# Minibinder design against an Activator of Hsp90 ATPase 1 family protein

The target was an Activator of Hsp90 ATPase 1 family protein from Galbibacter, possibly a single domain of it.

Target sequence: MSDNSVRLHRILTTSVEKVFRAFSDNDAYSSWISPYGHICTIDSREFKEKGSYKMAFKNFTTGNGHSFGGEFLEITKNKSITYTDRFDDPNLPGEILTTVEFKEVMCGMELTIHQTNIPEAIPAELCYLGWQECLDKLKRLVEPEITDM

Starting minibinder: MIEELEELIKIADKYDFEKALKALEELIEAFKKAPESPNKEEIIEALEYARNAVEIYLENQIPPETRAGKLAARSYSDTVKLLAKFAIKLAKQ

In silico complex, binder last:
Amino acid sequence: MSDNSVRLHRILTTSVEKVFRAFSDNDAYSSWISPYGHICTIDSREFKEKGSYKMAFKNFTTGNGHSFGGEFLEITKNKSITYTDRFDDPNLPGEILTTVEFKEVMCGMELTIHQTNIPEAIPAELCYLGWQECLDKLKRLVEPEITDM
Amino acid sequence: MIEELEELIKIADKYDFEKALKALEELIEAFKKAPESPNKEEIIEALEYARNAVEIYLENQIPPETRAGKLAARSYSDTVKLLAKFAIKLAKQ
């Protein structure tokens, strides 16, 4: 097992369908998937099995960023997503594997994320911090029940 | 067992996840041995989700004094408290 991996967990007080849509809708996804202080741009993202994507994060303070891409290996609506990630930077080699699982529970839904094969140059703690920040943004997107009035 | 669930909330508030895990294991076992009741299985399920959350937190072994550790501790404490409060609500029905 790779020694550079992370596991994340949340109970979100909302429906599985709403949380899944936050992954499947490109506009929603780009609003929450970046860490604090970063802008996410999507060059392309085909959310389907064998679909590919190309994205970038940009640090708003410095203007510097990273681009990356990958493909969707498995998508089961409202249940799971498995996808790959590869950085464009050759100093960050390898193919990251991310598995996301969605499960209905009595008080909302359970979200589990497992990411493996993270490049050794990225400390697990930094990857974990980034995910914790993203998930805080996801919580704020999906849990409020905001009406148009 | 409501008192023990309330103690679990206090443990979670202190970010003592090793103690929370032990308390959760004891609570799950206690509810499994309890007489049948309408919400027994739902209470056990909620506690098992909380145990799973705590196990994932502990597995990552992120130092608690770091920014990553502080953010994680708050998030996982909130999860344990949410599920414990839900279990208390069910137990009072």
């Amino acid at each position: 097992m790779s020694d550079n991996s992370v596991r994340l967990h949340r109970i979100l007080t909302t429906s599985v369908e709403k949380v899944f849509r936050a992954f499947s809708d490109n506009d929603a996804y780009s609003s929450w998937i970046s860490p604090y202080g970063h802008i996410c741009t999507i060059d392309s993202r085909e959310f389907k099995e064998k679909g590919s994507y190309k994205m970038a994060f940009k640090n708003f303070t410095t203007g510097n960023g990273h681009s990356f891409g990958g493909e969707f290996l498995e998508i089961t609506k409202n249940k799971s997503i498995t996808y790959t990630d590869r950085f464009d930077d050759p100093n960050l080699p390898g193919e990251i594997l991310t598995t996301v699982e969605f499960k209905e529970v009595m008080c909302g839904m359970e979200l589990t994320i497992h990411q493996t094969n993270i490049p050794e140059a990225i400390p697990a703690e930094l990857c974990y911090l980034g995910w914790q920040e993203c998930l805080d943004k996801l919580k704020r997107l999906v849990e409020p029940e905001i009406t148009d009035m | 067992m409501i008192e023990e669930l309330e103690e679990l909330i206090k443990i979670a508030d202190k970010y003592d996840f090793e103690k929370a895990l032990k308390a959760l294991e004891e609570l799950i076992e206690a509810f499994k041995k309890a007489p049948e009741s309408p919400n027994k299985e739902e209470i056990i399920e909620a506690l098992e989700y909380a145990r799973n959350a705590v196990e994932i937190y502990l597995e990552n072994q992120i130092p608690p004094e770091t920014r990553a550790g502080k953010l994680a501790a708050r998030s996982y404490s909130d999860t344990v408290k949410l599920l414990a409060k839900f279990a208390i609500k069910l137990a009072k029905q």

All structures and effects on binding described here were computed, not measured.

## Round 1: Y76→M

Y76→M, in the binder's helix 4, made no appreciable difference to predicted binding. The tyrosine had rested against target H9 and hydrogen-bonded to its backbone, whereas methionine found no lasting contact. The contacts did not explain why that loss was tolerated. The starting design remained the incumbent, the best so far and the basis for the next change.

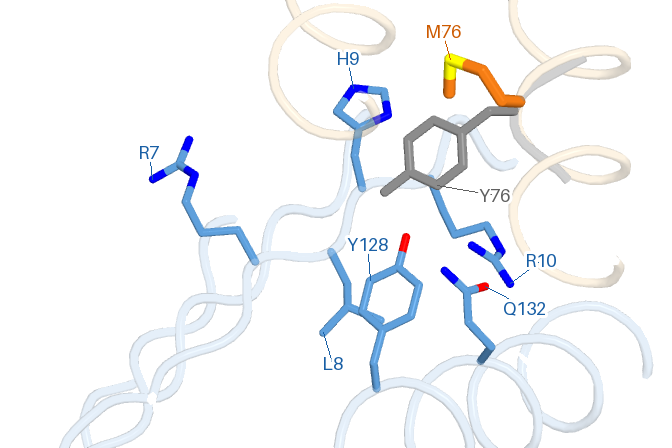
Y76→M near target H9, R10 and Y128, with the old side chain in gray, the new one in orange and target residues in blue. Dashes in these pictures mark polar contacts in a single prediction; some don't hold up in repeat predictions, and the text doesn't count them.

## Round 2: E36→S and L71→E

Together, E36→S and L71→E were expected to hurt binding, and neither was kept. Binder loop position 36 had no stable target contact in either form. On helix 4, L71 had lain against target Q132 and E133; glutamate kept only Q132 and brought its negative charge near target D136. Binder Y76 gained a hydrogen bond to target Y128, but Y49 and T66 lost theirs. Repulsion was a plausible cause, though the changes were not separated.

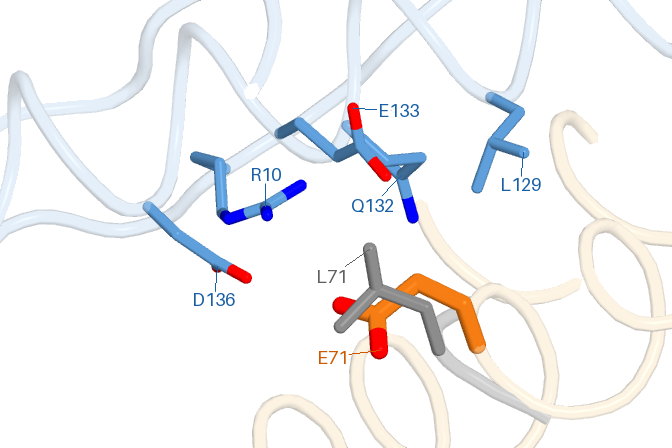
L71→E beside target Q132, E133 and D136.

## Round 3: E59→P

E59→P, in helix 3, was strongly disfavored by the calculation and dropped. The salt bridge to target R7 disappeared, as did binder N60's hydrogen bond to the R7 backbone and binder A72's contact with target Y128. Proline lacks both the charge and a backbone amide hydrogen, so it may have disturbed the helix as well as removing an ion pair.

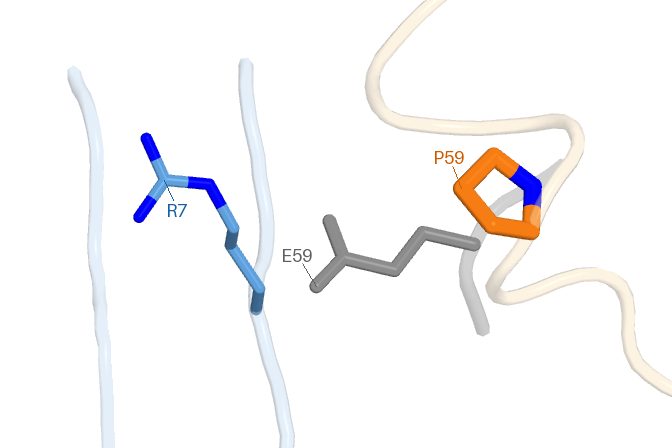
E59→P with target R7.

## Round 4: T66→N and Y76→F

Pairing T66→N with Y76→F left the prediction about level, and the incumbent stood. In the binder loop, asparagine preserved threonine's hydrogen bond to target E125 but not its packing. Phenylalanine still lay against target H9 but had no hydroxyl to bond to its backbone, and binder A53 lost contact with H9. As in round 1, this design appeared able to spare that bond.

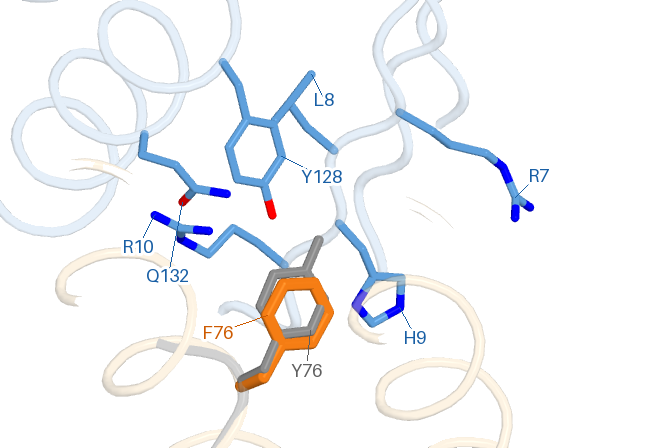
Y76→F among target R7, L8, H9 and R10.

## Round 5: Y49→E

The helix 3 change Y49→E was computed to be roughly neutral and was not adopted. Tyrosine had hydrogen-bonded to target K103 and lain across K103, V105 and E110. Glutamate formed a salt bridge with K103 and still touched V105, but sat near the similarly charged E110. Attraction and repulsion may have offset each other on this mixed-charge patch.

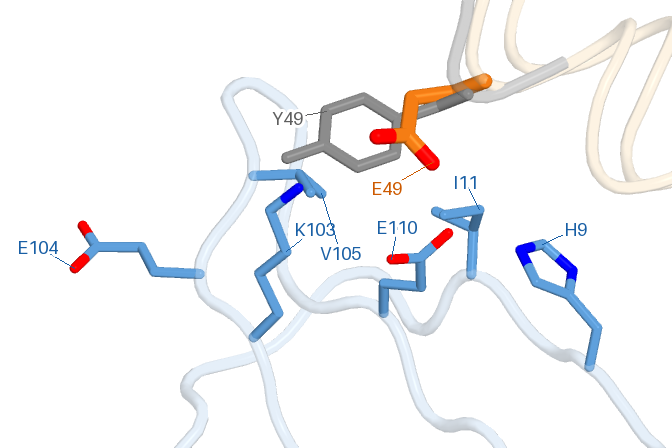
Y49→E facing target K103, V105 and E110.

## Round 6: N60→Y

N60→Y, in helix 3, was expected to hurt and was set aside. Like asparagine, tyrosine bonded to the backbone of target R7 and touched Y128, and it added packing against target V6 and R7. Elsewhere, binder N52 lost its hydrogen bond to target E110, and binder T66 came away from target E125. Accommodating the larger ring may have shifted the binder at the expense of those contacts.

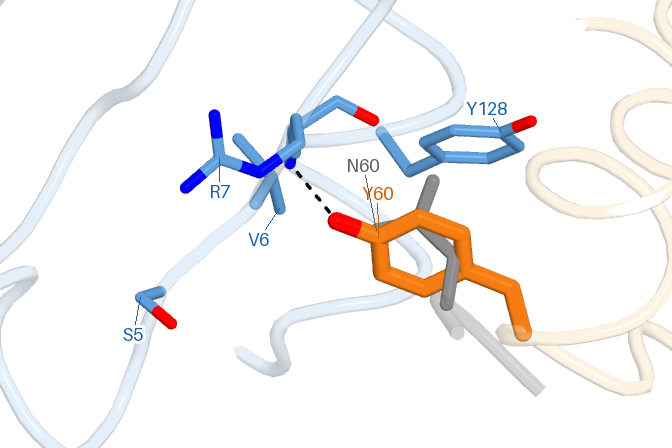
N60→Y near target V6, R7 and Y128.

## Round 7: Y15→H and T79→N

The combination of Y15→H and T79→N was favored by the calculation and became the incumbent. Binder loop position 15 made no persistent target contact before or after. On helix 4, asparagine leaned on target I11 as threonine had. The new contacts arose elsewhere, with binder I56 reaching target L8 and binder A72 reaching target Q132. This suggested a subtle reseating, which could not be credited to either change alone.

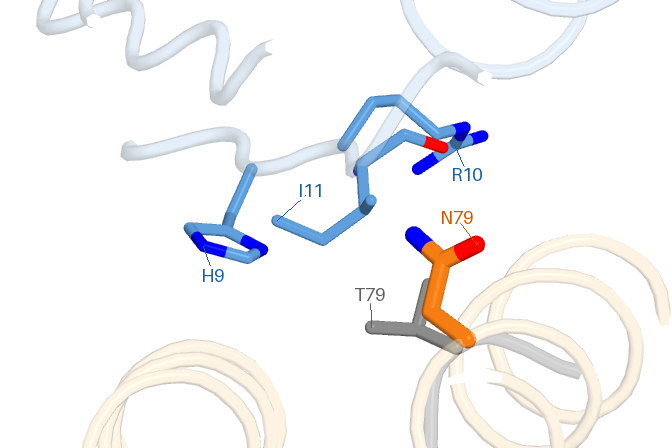
T79→N alongside target H9, R10 and I11.

## Round 8: E59→L and S75→L

E59→L with S75→L was disfavored relative to the new incumbent, so both were discarded. Each traded a polar interaction with a target arginine for simple packing: the salt bridge to R7 from helix 3, and the hydrogen bond to R10 from helix 4. Binder A72 also lost target Q132. At least one of these arginines probably preferred a polar partner.

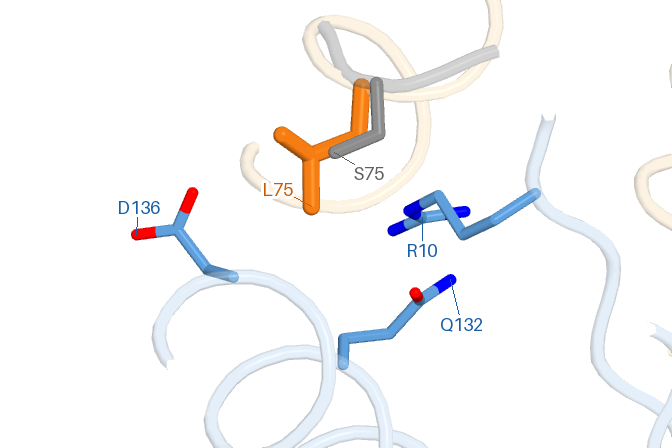
S75→L near target R10, Q132 and D136.

## Round 9: L90→Q

L90→Q, late in helix 4, was expected to help and joined H15 and N79 in the incumbent. Neither side chain engaged the target consistently, so the contacts offered no explanation. Glutamine generally suits an exposed helical position, but any such benefit here was conjecture.

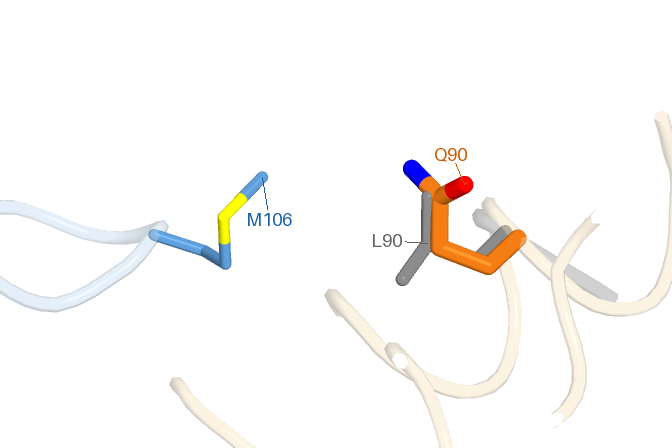
L90→Q shown with target M106.

## Round 10: E59→L and A72→Y

Combining E59→L with A72→Y was expected to hurt badly, and the incumbent was retained. Binder E59 had paired with target R7, while A72 on helix 4 had fitted against target Y128 and Q132. The variant could not be placed reliably on the target, leaving its contacts unknown. Crowding by the tyrosine, on top of the lost charge, was one possible reading.

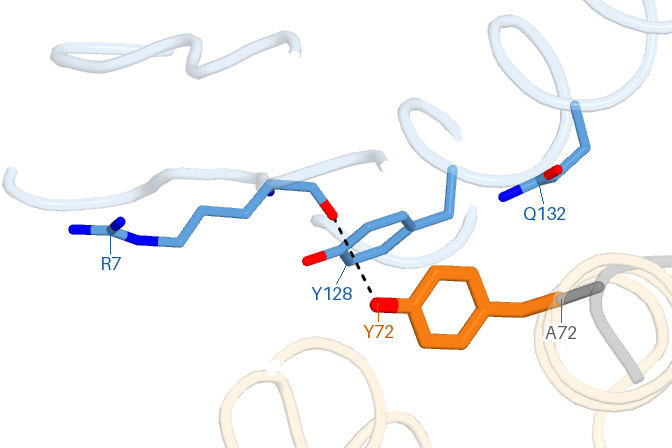
A72→Y with target R7, Y128 and Q132.

## Round 11: I62→G

I62→G, in the loop between helices 3 and 4, was disfavored and not kept. Isoleucine had covered target E125 and Y128, while glycine only grazed Y128. Binder Q61 picked up contacts along target R7 to H9, but binder Y49 and N52 lost target E110, and binder A53 lost H9. The loop seemed to need a substantial side chain to hold its position.

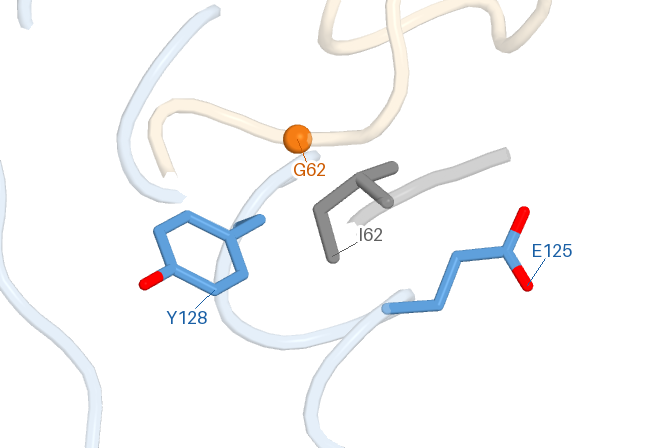
I62→G opposite target E125 and Y128.

## Round 12: Y76→F

Made alone, Y76→F was strongly disfavored by the calculation and rejected. The ring stayed on target H9, but the backbone hydrogen bond was gone, and binder A72 lost target Q132. Round 4 had tolerated this change alongside T66→N, before H15, N79 and Q90 were present. The hydroxyl's value therefore appeared to depend on the rest of the binder, for reasons the contacts did not reveal.

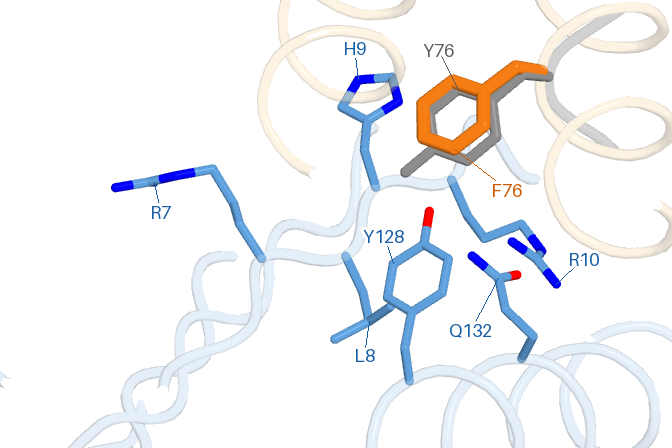
Y76→F beside target H9, Y128 and Q132.

## Round 13: A72→S

A72→S was expected to hurt severely, so alanine stayed. It had touched target Y128 and Q132; serine kept only Y128 and hydrogen-bonded to it, as binder N60 now did too. The extra bonds thus brought no predicted benefit. A hydroxyl may have been costly to bury or accommodate in this close-fitting spot.

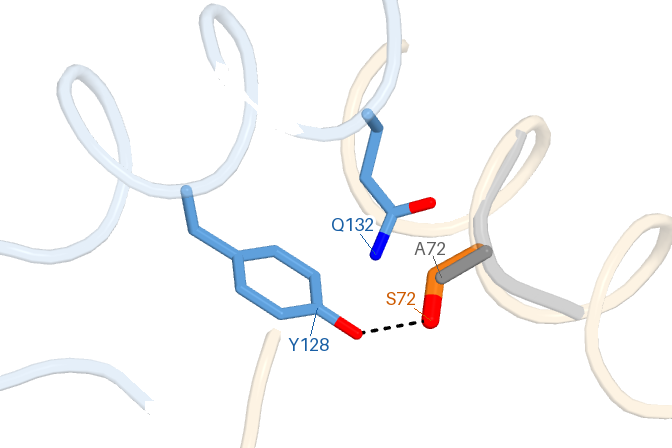
A72→S next to target Y128 and Q132.

## Round 14: F86→L

F86→L, in helix 4, was expected neither to help nor to hurt, and the incumbent kept phenylalanine. Leucine reproduced the ring's contacts with target loop residues M106 and C107, and binder E42 gained contact with M106. Hydrophobic coverage appeared sufficient here, without an aromatic ring.

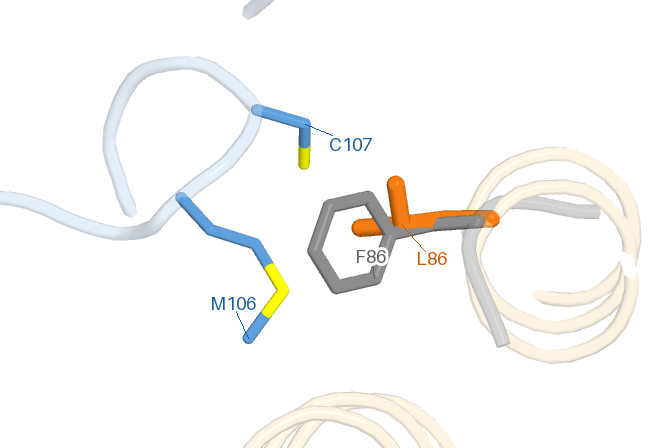
F86→L against target M106 and C107.

## Round 15: I62→L

The loop change I62→L was favored by the calculation and carried forward. Leucine met the same target residues as isoleucine, E125 and Y128. Binder N60 gained a hydrogen bond to Y128, although binder A53 lost target H9 and binder A72 lost target Y128 and Q132. Moving the side chain's branch away from the backbone may have improved the fit while preserving the bulk that glycine lacked.

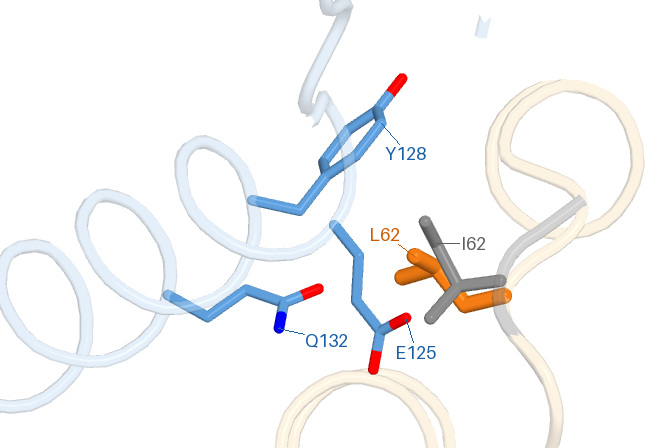
I62→L near target E125, Y128 and Q132.

## Round 16: F86→P

F86→P was heavily disfavored against the updated incumbent and was dropped. Proline kept target M106 but not C107, and binder E45, A46 and Y49 all lost M106. Gains elsewhere, including hydrogen bonds from binder S75 and N79, did not compensate. Since leucine had been tolerated, distortion of helix 4 by proline was a likely cause.

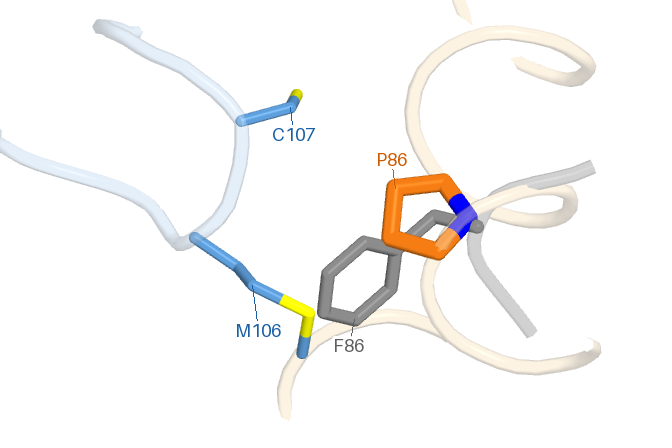
F86→P with target M106 and C107.

## Round 17: Y49→L and N60→D

The helix 3 pair Y49→L and N60→D was expected to hurt and was not adopted. Leucine touched target I11 and V105 but gave up the K103 hydrogen bond and the M106 and E110 contacts. Aspartate held on to target Y128 and exchanged the R7 backbone bond for a salt bridge with R7. Binder Y76 lost its bond to target H9, and binder I56 and L62 lost some packing. Either change could have been responsible.

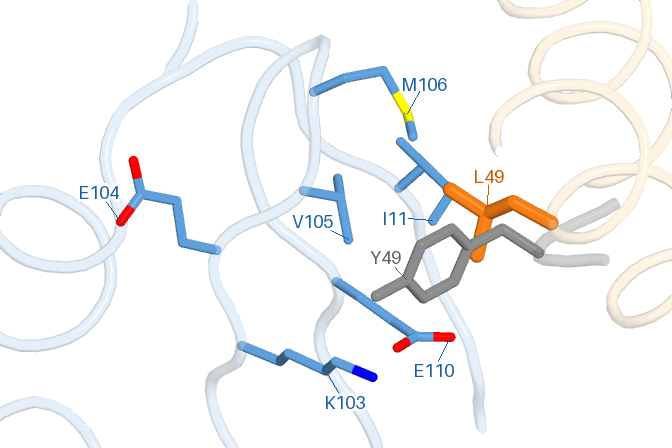
Y49→L among target I11, K103, V105, M106 and E110.

## Round 18: Y76→F and F86→I

Y76→F together with F86→I was strongly disfavored, leaving the incumbent in place. Isoleucine maintained contact with target M106 and C107, while phenylalanine again forfeited the bond to the target H9 backbone. Packing shifted elsewhere, and binder Y49 lost its bond to target K103. The result was consistent with round 12, though isoleucine's weaker preference for helices might also have contributed.

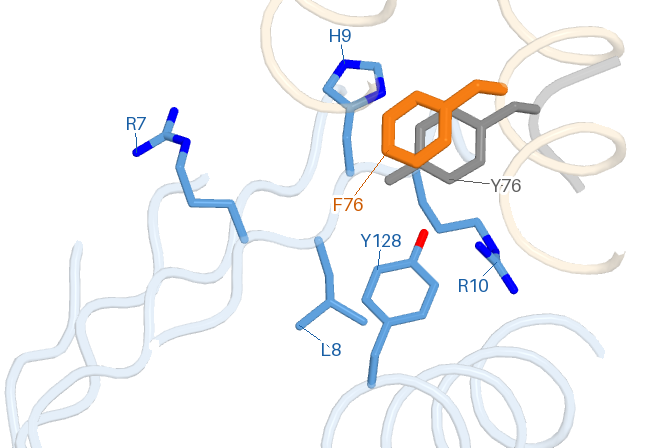
Y76→F near target R7, H9, R10 and Y128.

## The final design

The best design was the incumbent from round 15, carrying Y15→H, I62→L, T79→N and L90→Q. It was strongly favored over the start, and its interface was predicted with confidence.

Final sequence: MIEELEELIKIADKHDFEKALKALEELIEAFKKAPESPNKEEIIEALEYARNAVEIYLENQLPPETRAGKLAARSYSDNVKLLAKFAIKQAKQ

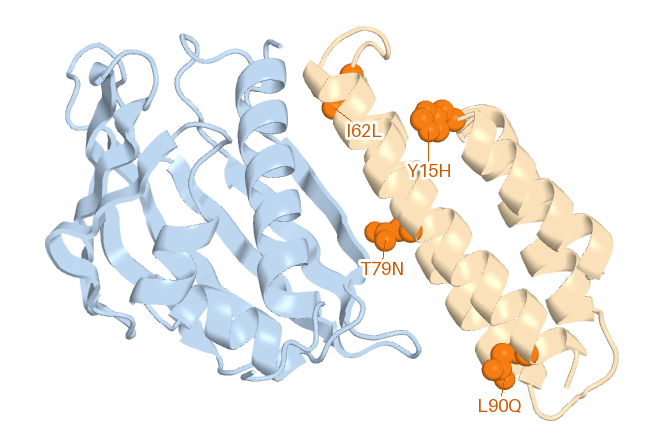
The final complex, with the target in pale blue, the binder in pale orange and side chains that differ from the start as orange spheres.

## What the predictions favored

The modelled interface rested on binder helices 3 and 4 and their connecting loop. Along the target's R7 to I11 strand, the favored design combined packing from I56 with an acidic E59 facing target R7. Binder N60, Y76 and N79 hydrogen-bonded to the backbone of target R7, H9 and I11, respectively. The Y76 hydroxyl was dispensable at first but important in the improved designs.

At the target's E125 to E133 helix, the predictions favored a sizeable aliphatic residue at binder position 62, leucine over isoleucine, and a small nonpolar alanine at 72. Binder T66 and R67 supplied polar partners for target E125 and E133. Target M106 and C107 accepted either phenylalanine or leucine at binder position 86. Target K103 accepted tyrosine or glutamate at binder position 49, while binder N52 bonded to target E110.

The calculation disfavored proline at binder positions 59 and 86, glycine at 62, tyrosine at 60 and serine at 72. Paired changes argued more tentatively against an acid near target D136, leucines facing target R7 and R10, and bulk at binder position 72.